Antibody replacements against a DUF4278 domain-containing protein

The target is a DUF4278 domain-containing protein from Nostocaceae.

Target sequence: METNLIKVYDATLLSSSKVYQINGTLCRYLGDAGSIQHPQYLFLPLPNQRKKASFPLNRNKLMTRCYEVEGMVYQKPVIQDNSQQLQLF

Starting antibody Fv, with VH and VL each numbered sequentially: VH: QVQLVQSGAEVKKPGASVKVSCKASGYNIAIYGTNWMRQAPGQGLEWMGWISLKNSKLTYADKFQGRVTFTLDTSISTAYMELSRLRSDDTAVYYCARSPPTHDLKFFDYWGQGTLVTVSS VL: DVVMTQSPLSLPVTLGQPASISCRSSQSLDTLDGVIYLHWYLQKPGQSPQLLIYLVSVRASGVPDRFSGSGSGTDFTLKISRVEAEDVGVYYCMQATYSQYTFGQGTKLEIK

All structures and binding effects described here come from computation rather than measurement.

Round 1. Consider VL D33->M, in CDR-L1. The starting design cannot be placed reliably on the target, so the aspartate's partners are unknown. Does the replacement raise, lower or preserve predicted binding? Result: It lowers it. The variant has no dependable pose either, so contacts cannot explain the cost of trading a negative charge for a nonpolar side chain. The starting design remains the current lead.

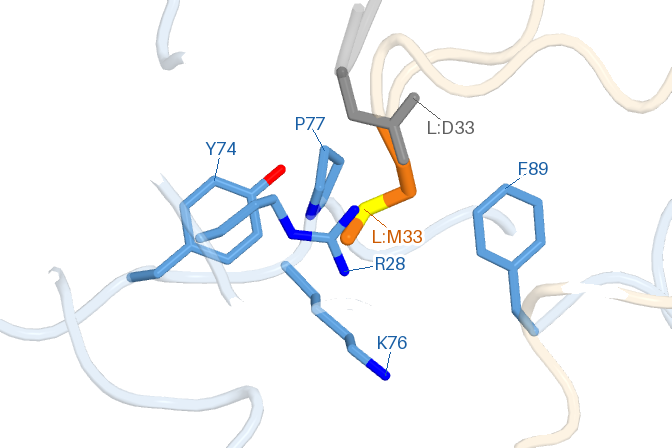
VL D33->M, with the old side chain in gray, the new one in orange, and target R28, Y74, K76, P77 and F89 in blue. Only one of the repeated predictions is pictured each time, with dashes for its possible hydrogen bonds; the text follows the consensus of the predictions, so the two can differ.

Round 2. VH L105 lies in CDR-H3, and its contacts are likewise uncertain. What happens to affinity when VH L105->F is introduced? Result: Predicted affinity holds about steady. The aromatic ring keeps the position hydrophobic but brings no clear advantage, and the binding geometry is still unresolved. Leucine stays.

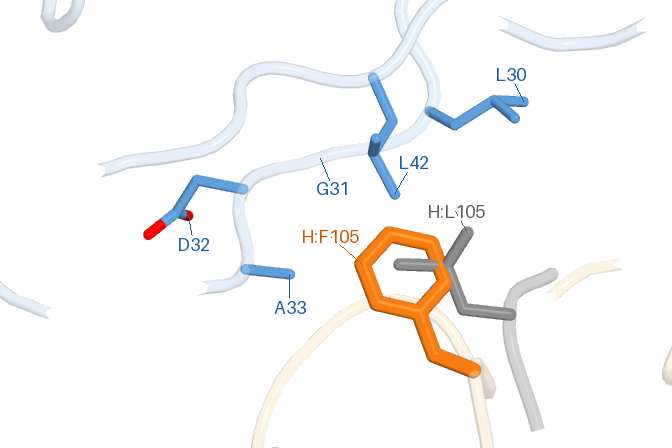
VH L105->F, shown with target L30, G31, D32, A33 and L42.

Round 3. Suppose the replacement is VH T102->I, at another CDR-H3 position with no established partners. What happens to binding? Result: Predicted binding decreases. Isoleucine keeps threonine's branch at the beta carbon, next to the backbone, while exchanging its hydroxyl for more hydrocarbon. That combination may suit the loop poorly, though there is no trustworthy structure to show why. The current lead is unchanged.

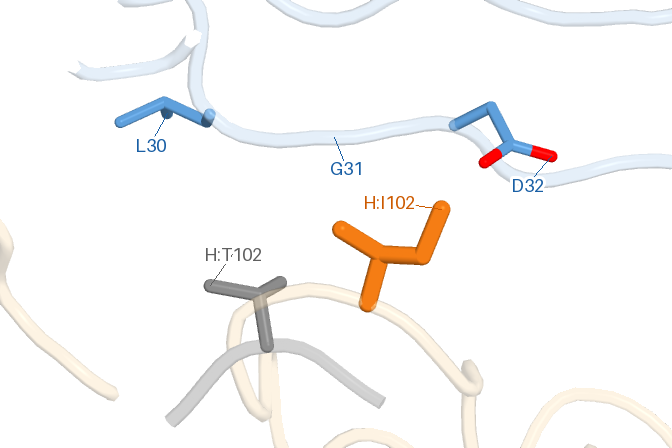
VH T102->I, shown with target L30, G31 and D32.

Round 4. The same threonine, its contacts still unknown, is replaced in VH T102->S. What does this do to binding? Result: It enhances predicted binding. The antibody now takes a credible pose, in which VH S102 forms a hydrogen bond to the backbone of target L30. Threonine and isoleucine are both beta-branched and serine is not, so removing the branch may let the loop settle against this target strand. This variant becomes the current lead.

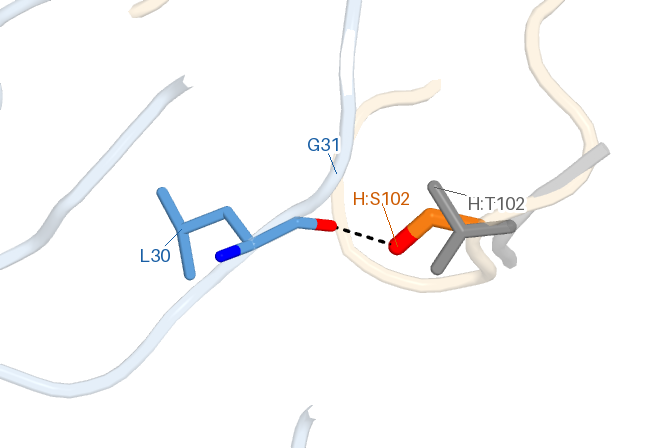
VH T102->S, shown with target L30 and G31.

Round 5. Consider VL Y54->L. This framework tyrosine rests against target Q40 and L42 and makes a hydrogen bond to that glutamine. Does the replacement raise, lower or preserve predicted binding? Result: It raises it. Leucine keeps only the contact with target L42, but VL L55 now meets target S54, and VL S61 gains a backbone hydrogen bond with target Q40. A smaller hydrophobic side chain probably leaves room for neighboring CDR-L2 to approach. The replacement is carried forward.

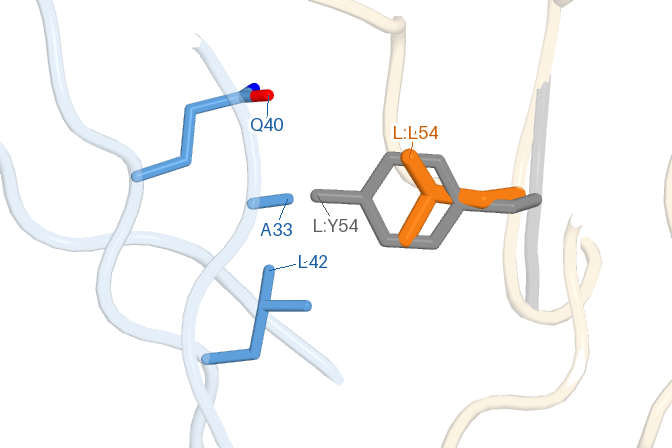
VL Y54->L, shown with target A33, Q40 and L42.

Round 6. VH D104, in CDR-H3, forms salt bridges with target R28 and K76 and lies against target L30. What happens to affinity when VH D104->L is introduced? Result: Predicted affinity falls. Leucine still touches target L30, but both salt bridges disappear and the pose shifts. VH I51 also loses target L86, while VH K57 loses its salt bridge to target D81 and its contact with target S83. Hydrophobic contact apparently cannot substitute for the charge pairing, and aspartate stays.

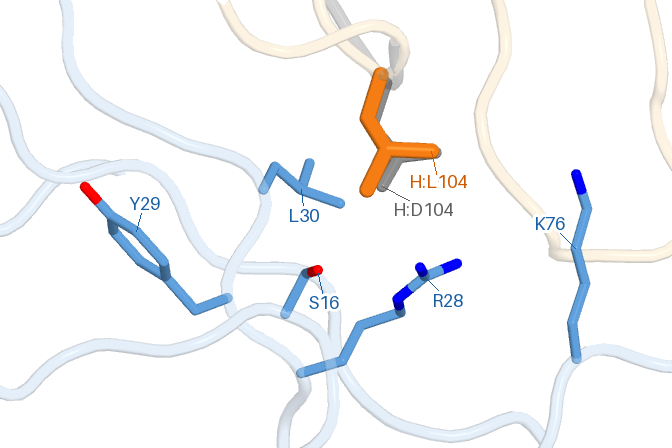
VH D104->L, shown with target S16, R28, Y29, L30 and K76.

Round 7. Suppose VH F107->R is introduced in CDR-H3, where the phenylalanine ring sits against target A33 and L42. What happens to binding? Result: Predicted binding decreases sharply. The antibody can no longer be placed with confidence. A likely reason is that these two nonpolar target residues offer nothing to compensate for burying arginine's charge away from water. The current lead keeps phenylalanine.

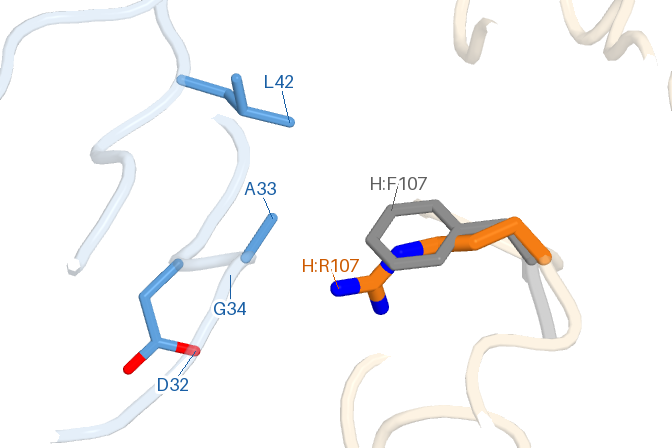
VH F107->R, shown with target D32, A33, G34 and L42.

Round 8. VL T97, in CDR-L3, has no consistent contact with the target. What does VL T97->S do to binding? Result: It enhances predicted binding. Serine makes no lasting contact either, and two interactions are lost elsewhere: VH K57 against target S83, and the salt bridge from VL D33 to target R28. The contacts do not explain the gain, although an effect on loop shape is possible. Serine joins the current lead.

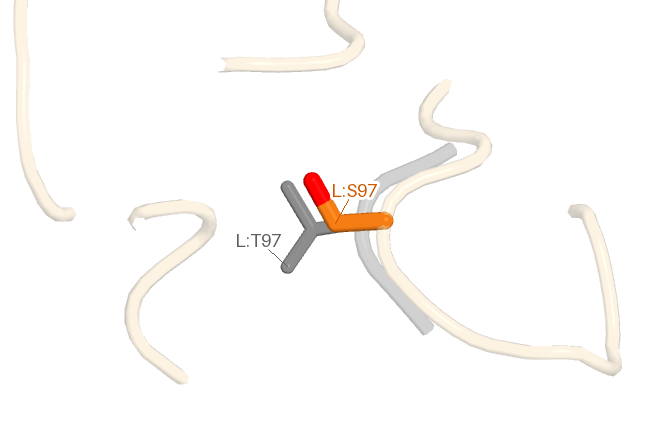
VL T97->S, with no target residue close enough to be drawn.

Round 9. Consider VL V58->I, at a CDR-L2 valine that touches target P56. Does it raise, lower or preserve predicted binding? Result: It roughly preserves it. The longer isoleucine reaches target L42, S54 and F55 as well as P56, but VL L55 loses its contact with target S54. The gains and the loss may offset each other, so touching more residues need not improve a design. Valine stays.

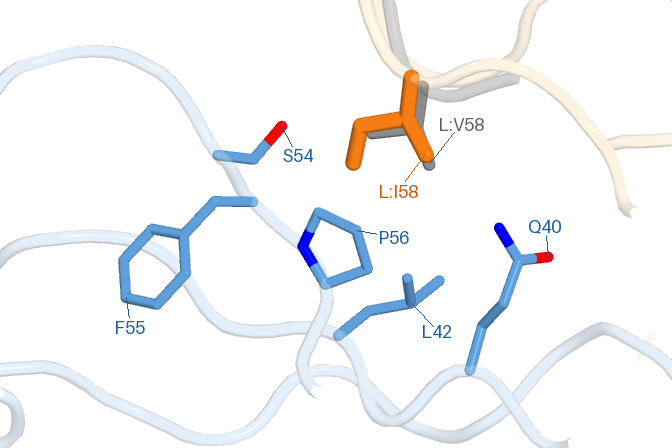
VL V58->I, shown with target Q40, L42, S54, F55 and P56.

Round 10. VL V35, in CDR-L1, only grazes target R28, L30 and L44. What happens to affinity when VL V35->F is introduced? Result: Predicted affinity falls steeply, and no reliable pose remains. Light contact does not necessarily mean spare room: a space that accommodates valine may be too tight for a rigid aromatic ring. The replacement is dropped.

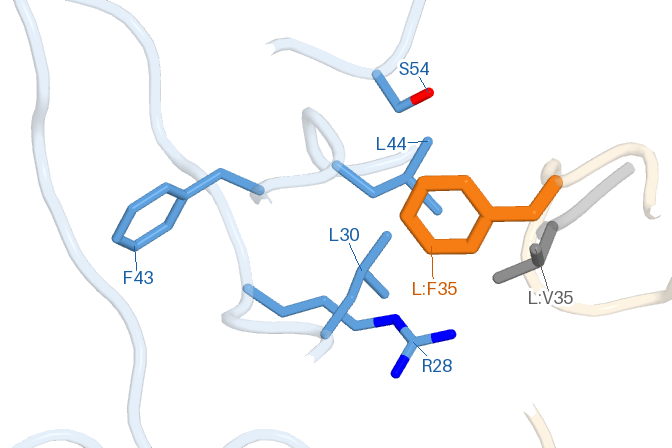
VL V35->F, with the variant laid onto the earlier design's pose beside target R28, L30, F43, L44 and S54.

Round 11. Suppose VH S56->G is introduced in CDR-H2, where serine has no regular target partner. What happens to binding? Result: Predicted binding stays about where it is. Glycine brushes target Q84, Q85 and L86, near the end of the target chain, but these contacts seem too slight to matter. The current lead keeps serine.

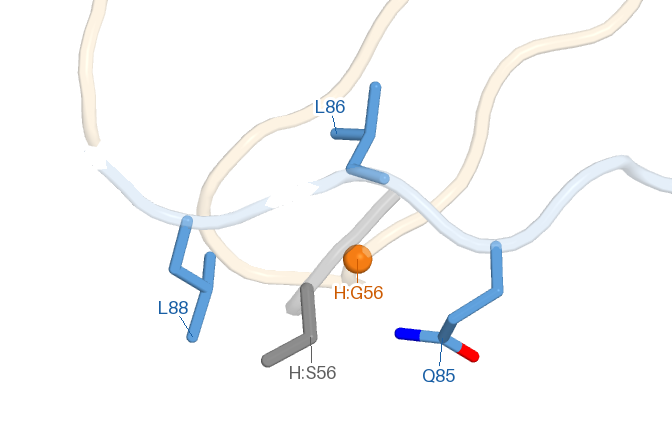
VH S56->G, shown with target Q85, L86 and L88.

Round 12. In the current lead, VH D104 still pairs with target R28 and K76 and touches target L30. What does VH D104->P do to binding? Result: It impairs predicted binding. Proline makes no persistent target contact, and the antibody shifts position. VL D33 regains its salt bridge with target R28, but this apparently cannot repay the loss. Proline removes the charge and may also constrain CDR-H3 awkwardly. Aspartate is retained.

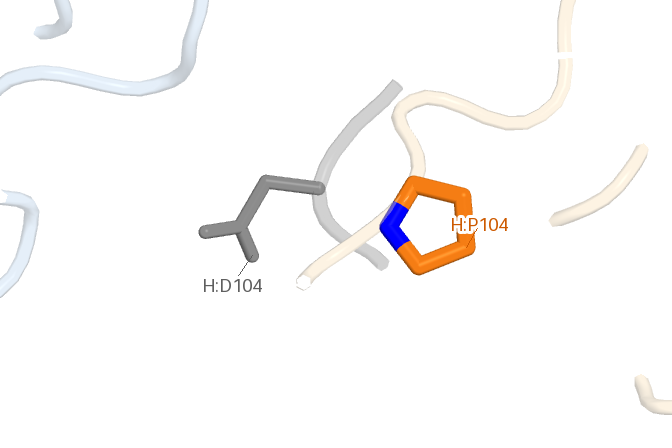
VH D104->P, with the old binder laid onto the new pose and no target residue close enough to be drawn.

Round 13. Consider VH D104->K, at the same aspartate that bridges target R28 and K76 beside target L30. Does it raise, lower or preserve predicted binding? Result: It lowers it greatly. Lysine puts a positive charge near target K76, and VH S102 loses its hydrogen bond to the target L30 backbone, although VL V35 gains contact with that leucine. Where leucine and proline remove an attraction, lysine probably adds repulsion too, which would explain the larger penalty. The current lead stands.

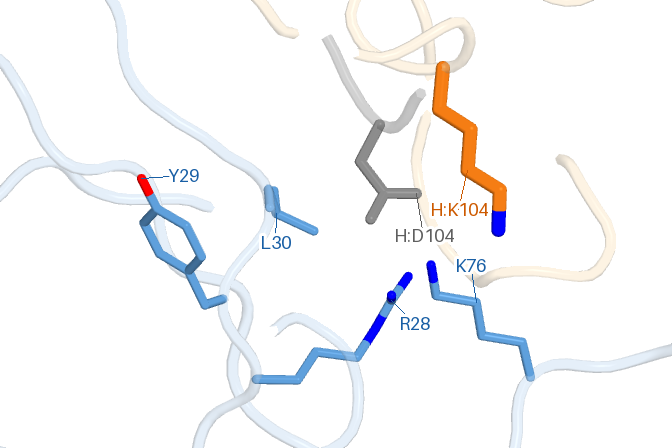
VH D104->K, shown with target R28, Y29, L30 and K76.

Round 14. Four replacements come together: VH N55->M in CDR-H2, VH S102->Y in CDR-H3, VL L32->I in CDR-L1 and VL L55->H in CDR-L2. Beforehand, VH N55 has no stable partner, VH S102 bonds to the target L30 backbone, VL L32 touches target P77, and VL L55 touches target S54. What happens to affinity when all four are introduced? Result: Predicted affinity rises. VH Y102 gives up the serine's bond, lies across target G31 and D32, and hydrogen-bonds to that aspartate. Like serine, it offers a hydroxyl without a beta branch. VL I32 reaches target I79 as well as P77, and VL H55 adds a hydrogen bond to its contact with target S54. VH M55 finds no steady partner, while the unchanged VL V35 settles against target L30. The added packing and polar contacts plausibly help, but this round cannot credit any single replacement. All four enter the current lead.

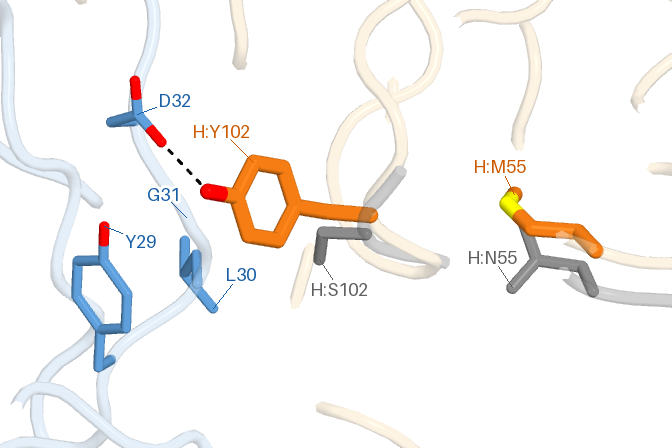
VH S102->Y and VH N55->M, shown with target Y29, L30, G31 and D32.

Round 15. Suppose VL I32->L restores the earlier leucine where isoleucine now touches target P77 and I79. What happens to binding? Result: Predicted binding stays essentially put. Leucine keeps target P77 and loses target I79, so that extra contact seems to matter little. The gain in round 14 therefore probably lies among the other three replacements. The current lead keeps isoleucine.

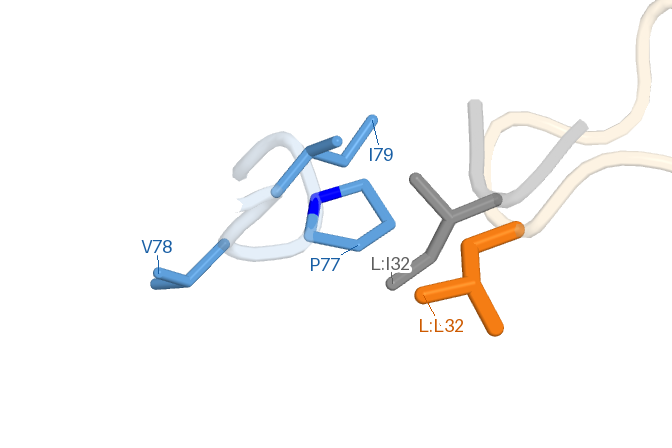
VL I32->L, shown with target P77, V78 and I79.

Round 16. The framework residue VL L54 sits against target L42. What does VL L54->D do to binding? Result: It impairs predicted binding. Aspartate hardly reaches target L42. VL V58 picks up contact with that residue, but VL V35 loses target L30, and VL H55 loses both its packing and its hydrogen bond with target S54. A short, charged side chain seems a poor match for this hydrophobic spot, with effects that spread to nearby loops. Leucine stays.

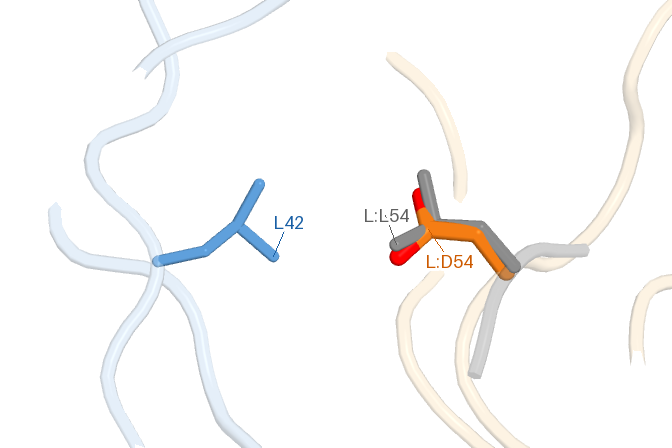
VL L54->D, shown with target L42.

Round 17. Consider VH I51->Y, at a CDR-H2 position that has no sustained target contact in the current lead. Does it raise, lower or preserve predicted binding? Result: It more or less preserves it. The pose shifts, but tyrosine finds no lasting partner either, which may be why the extra bulk makes little difference. The replacement is not kept.

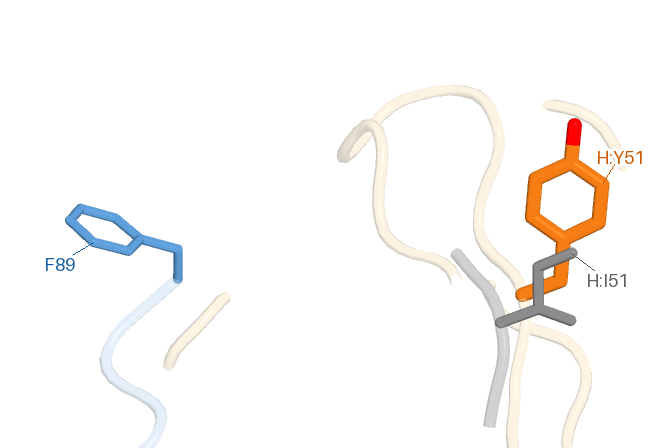
VH I51->Y, shown with target F89.

The best design in the series is the one from round 14. Relative to the start, it carries VH N55->M, VH T102->Y, VL L32->I, VL Y54->L, VL L55->H and VL T97->S. It is predicted to bind far better than the starting design, although confidence in its modelled interface is only moderate.

Final sequence: VH: QVQLVQSGAEVKKPGASVKVSCKASGYNIAIYGTNWMRQAPGQGLEWMGWISLKMSKLTYADKFQGRVTFTLDTSISTAYMELSRLRSDDTAVYYCARSPPYHDLKFFDYWGQGTLVTVSS VL: DVVMTQSPLSLPVTLGQPASISCRSSQSLDTIDGVIYLHWYLQKPGQSPQLLILHVSVRASGVPDRFSGSGSGTDFTLKISRVEAEDVGVYYCMQASYSQYTFGQGTKLEIK

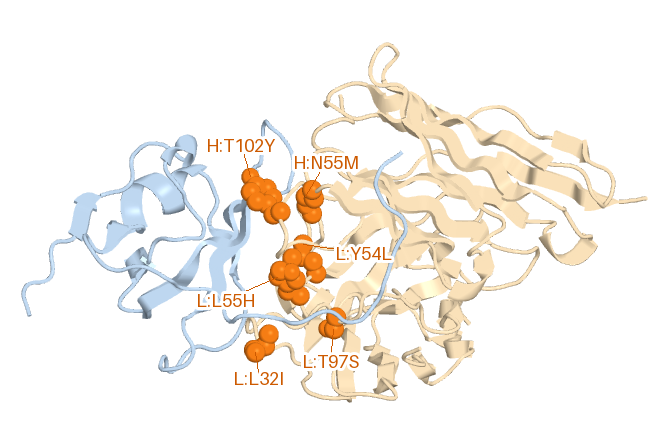
The whole final complex, with the target in pale blue, the binder in pale orange and the side chains that differ from the start as orange spheres.

What does this target want from a binder? The predictions favor a CDR-H3 that combines a negative charge with hydrophobic cover for the target's strands. Aspartate at VH 104 pairs with target R28 and K76 and outperforms leucine, proline and lysine. VH F107 covers target A33 and L42, while VH L105 lies against target L30, G31 and L42. At VH 102, a hydrogen-bonding side chain without a beta branch appears to suit the stretch from target L30 to D32, though only serine's benefit is shown in isolation.

On VL, the predictions favor a medium-sized hydrophobic residue at position 54, facing target L42, and a compact one at position 35, beside target L30. VL H55 supplies a hydrogen bond to target S54, with its individual value untested. Similar aliphatic residues do about equally well at VL 32, near target P77, and at VL 58, near target P56. Backbone hydrogen bonds link VL D33 to target R28 and VL R59 and S61 to target Q40, and VH L53 adds a contact with target F89. Serine is favored over threonine at VL 97 for reasons the contacts do not reveal.

The predictions argue against removing or, above all, reversing the charge at VH 104, placing a charged side chain against target L42 from VH 107 or VL 54, and putting a bulky ring at VL 35.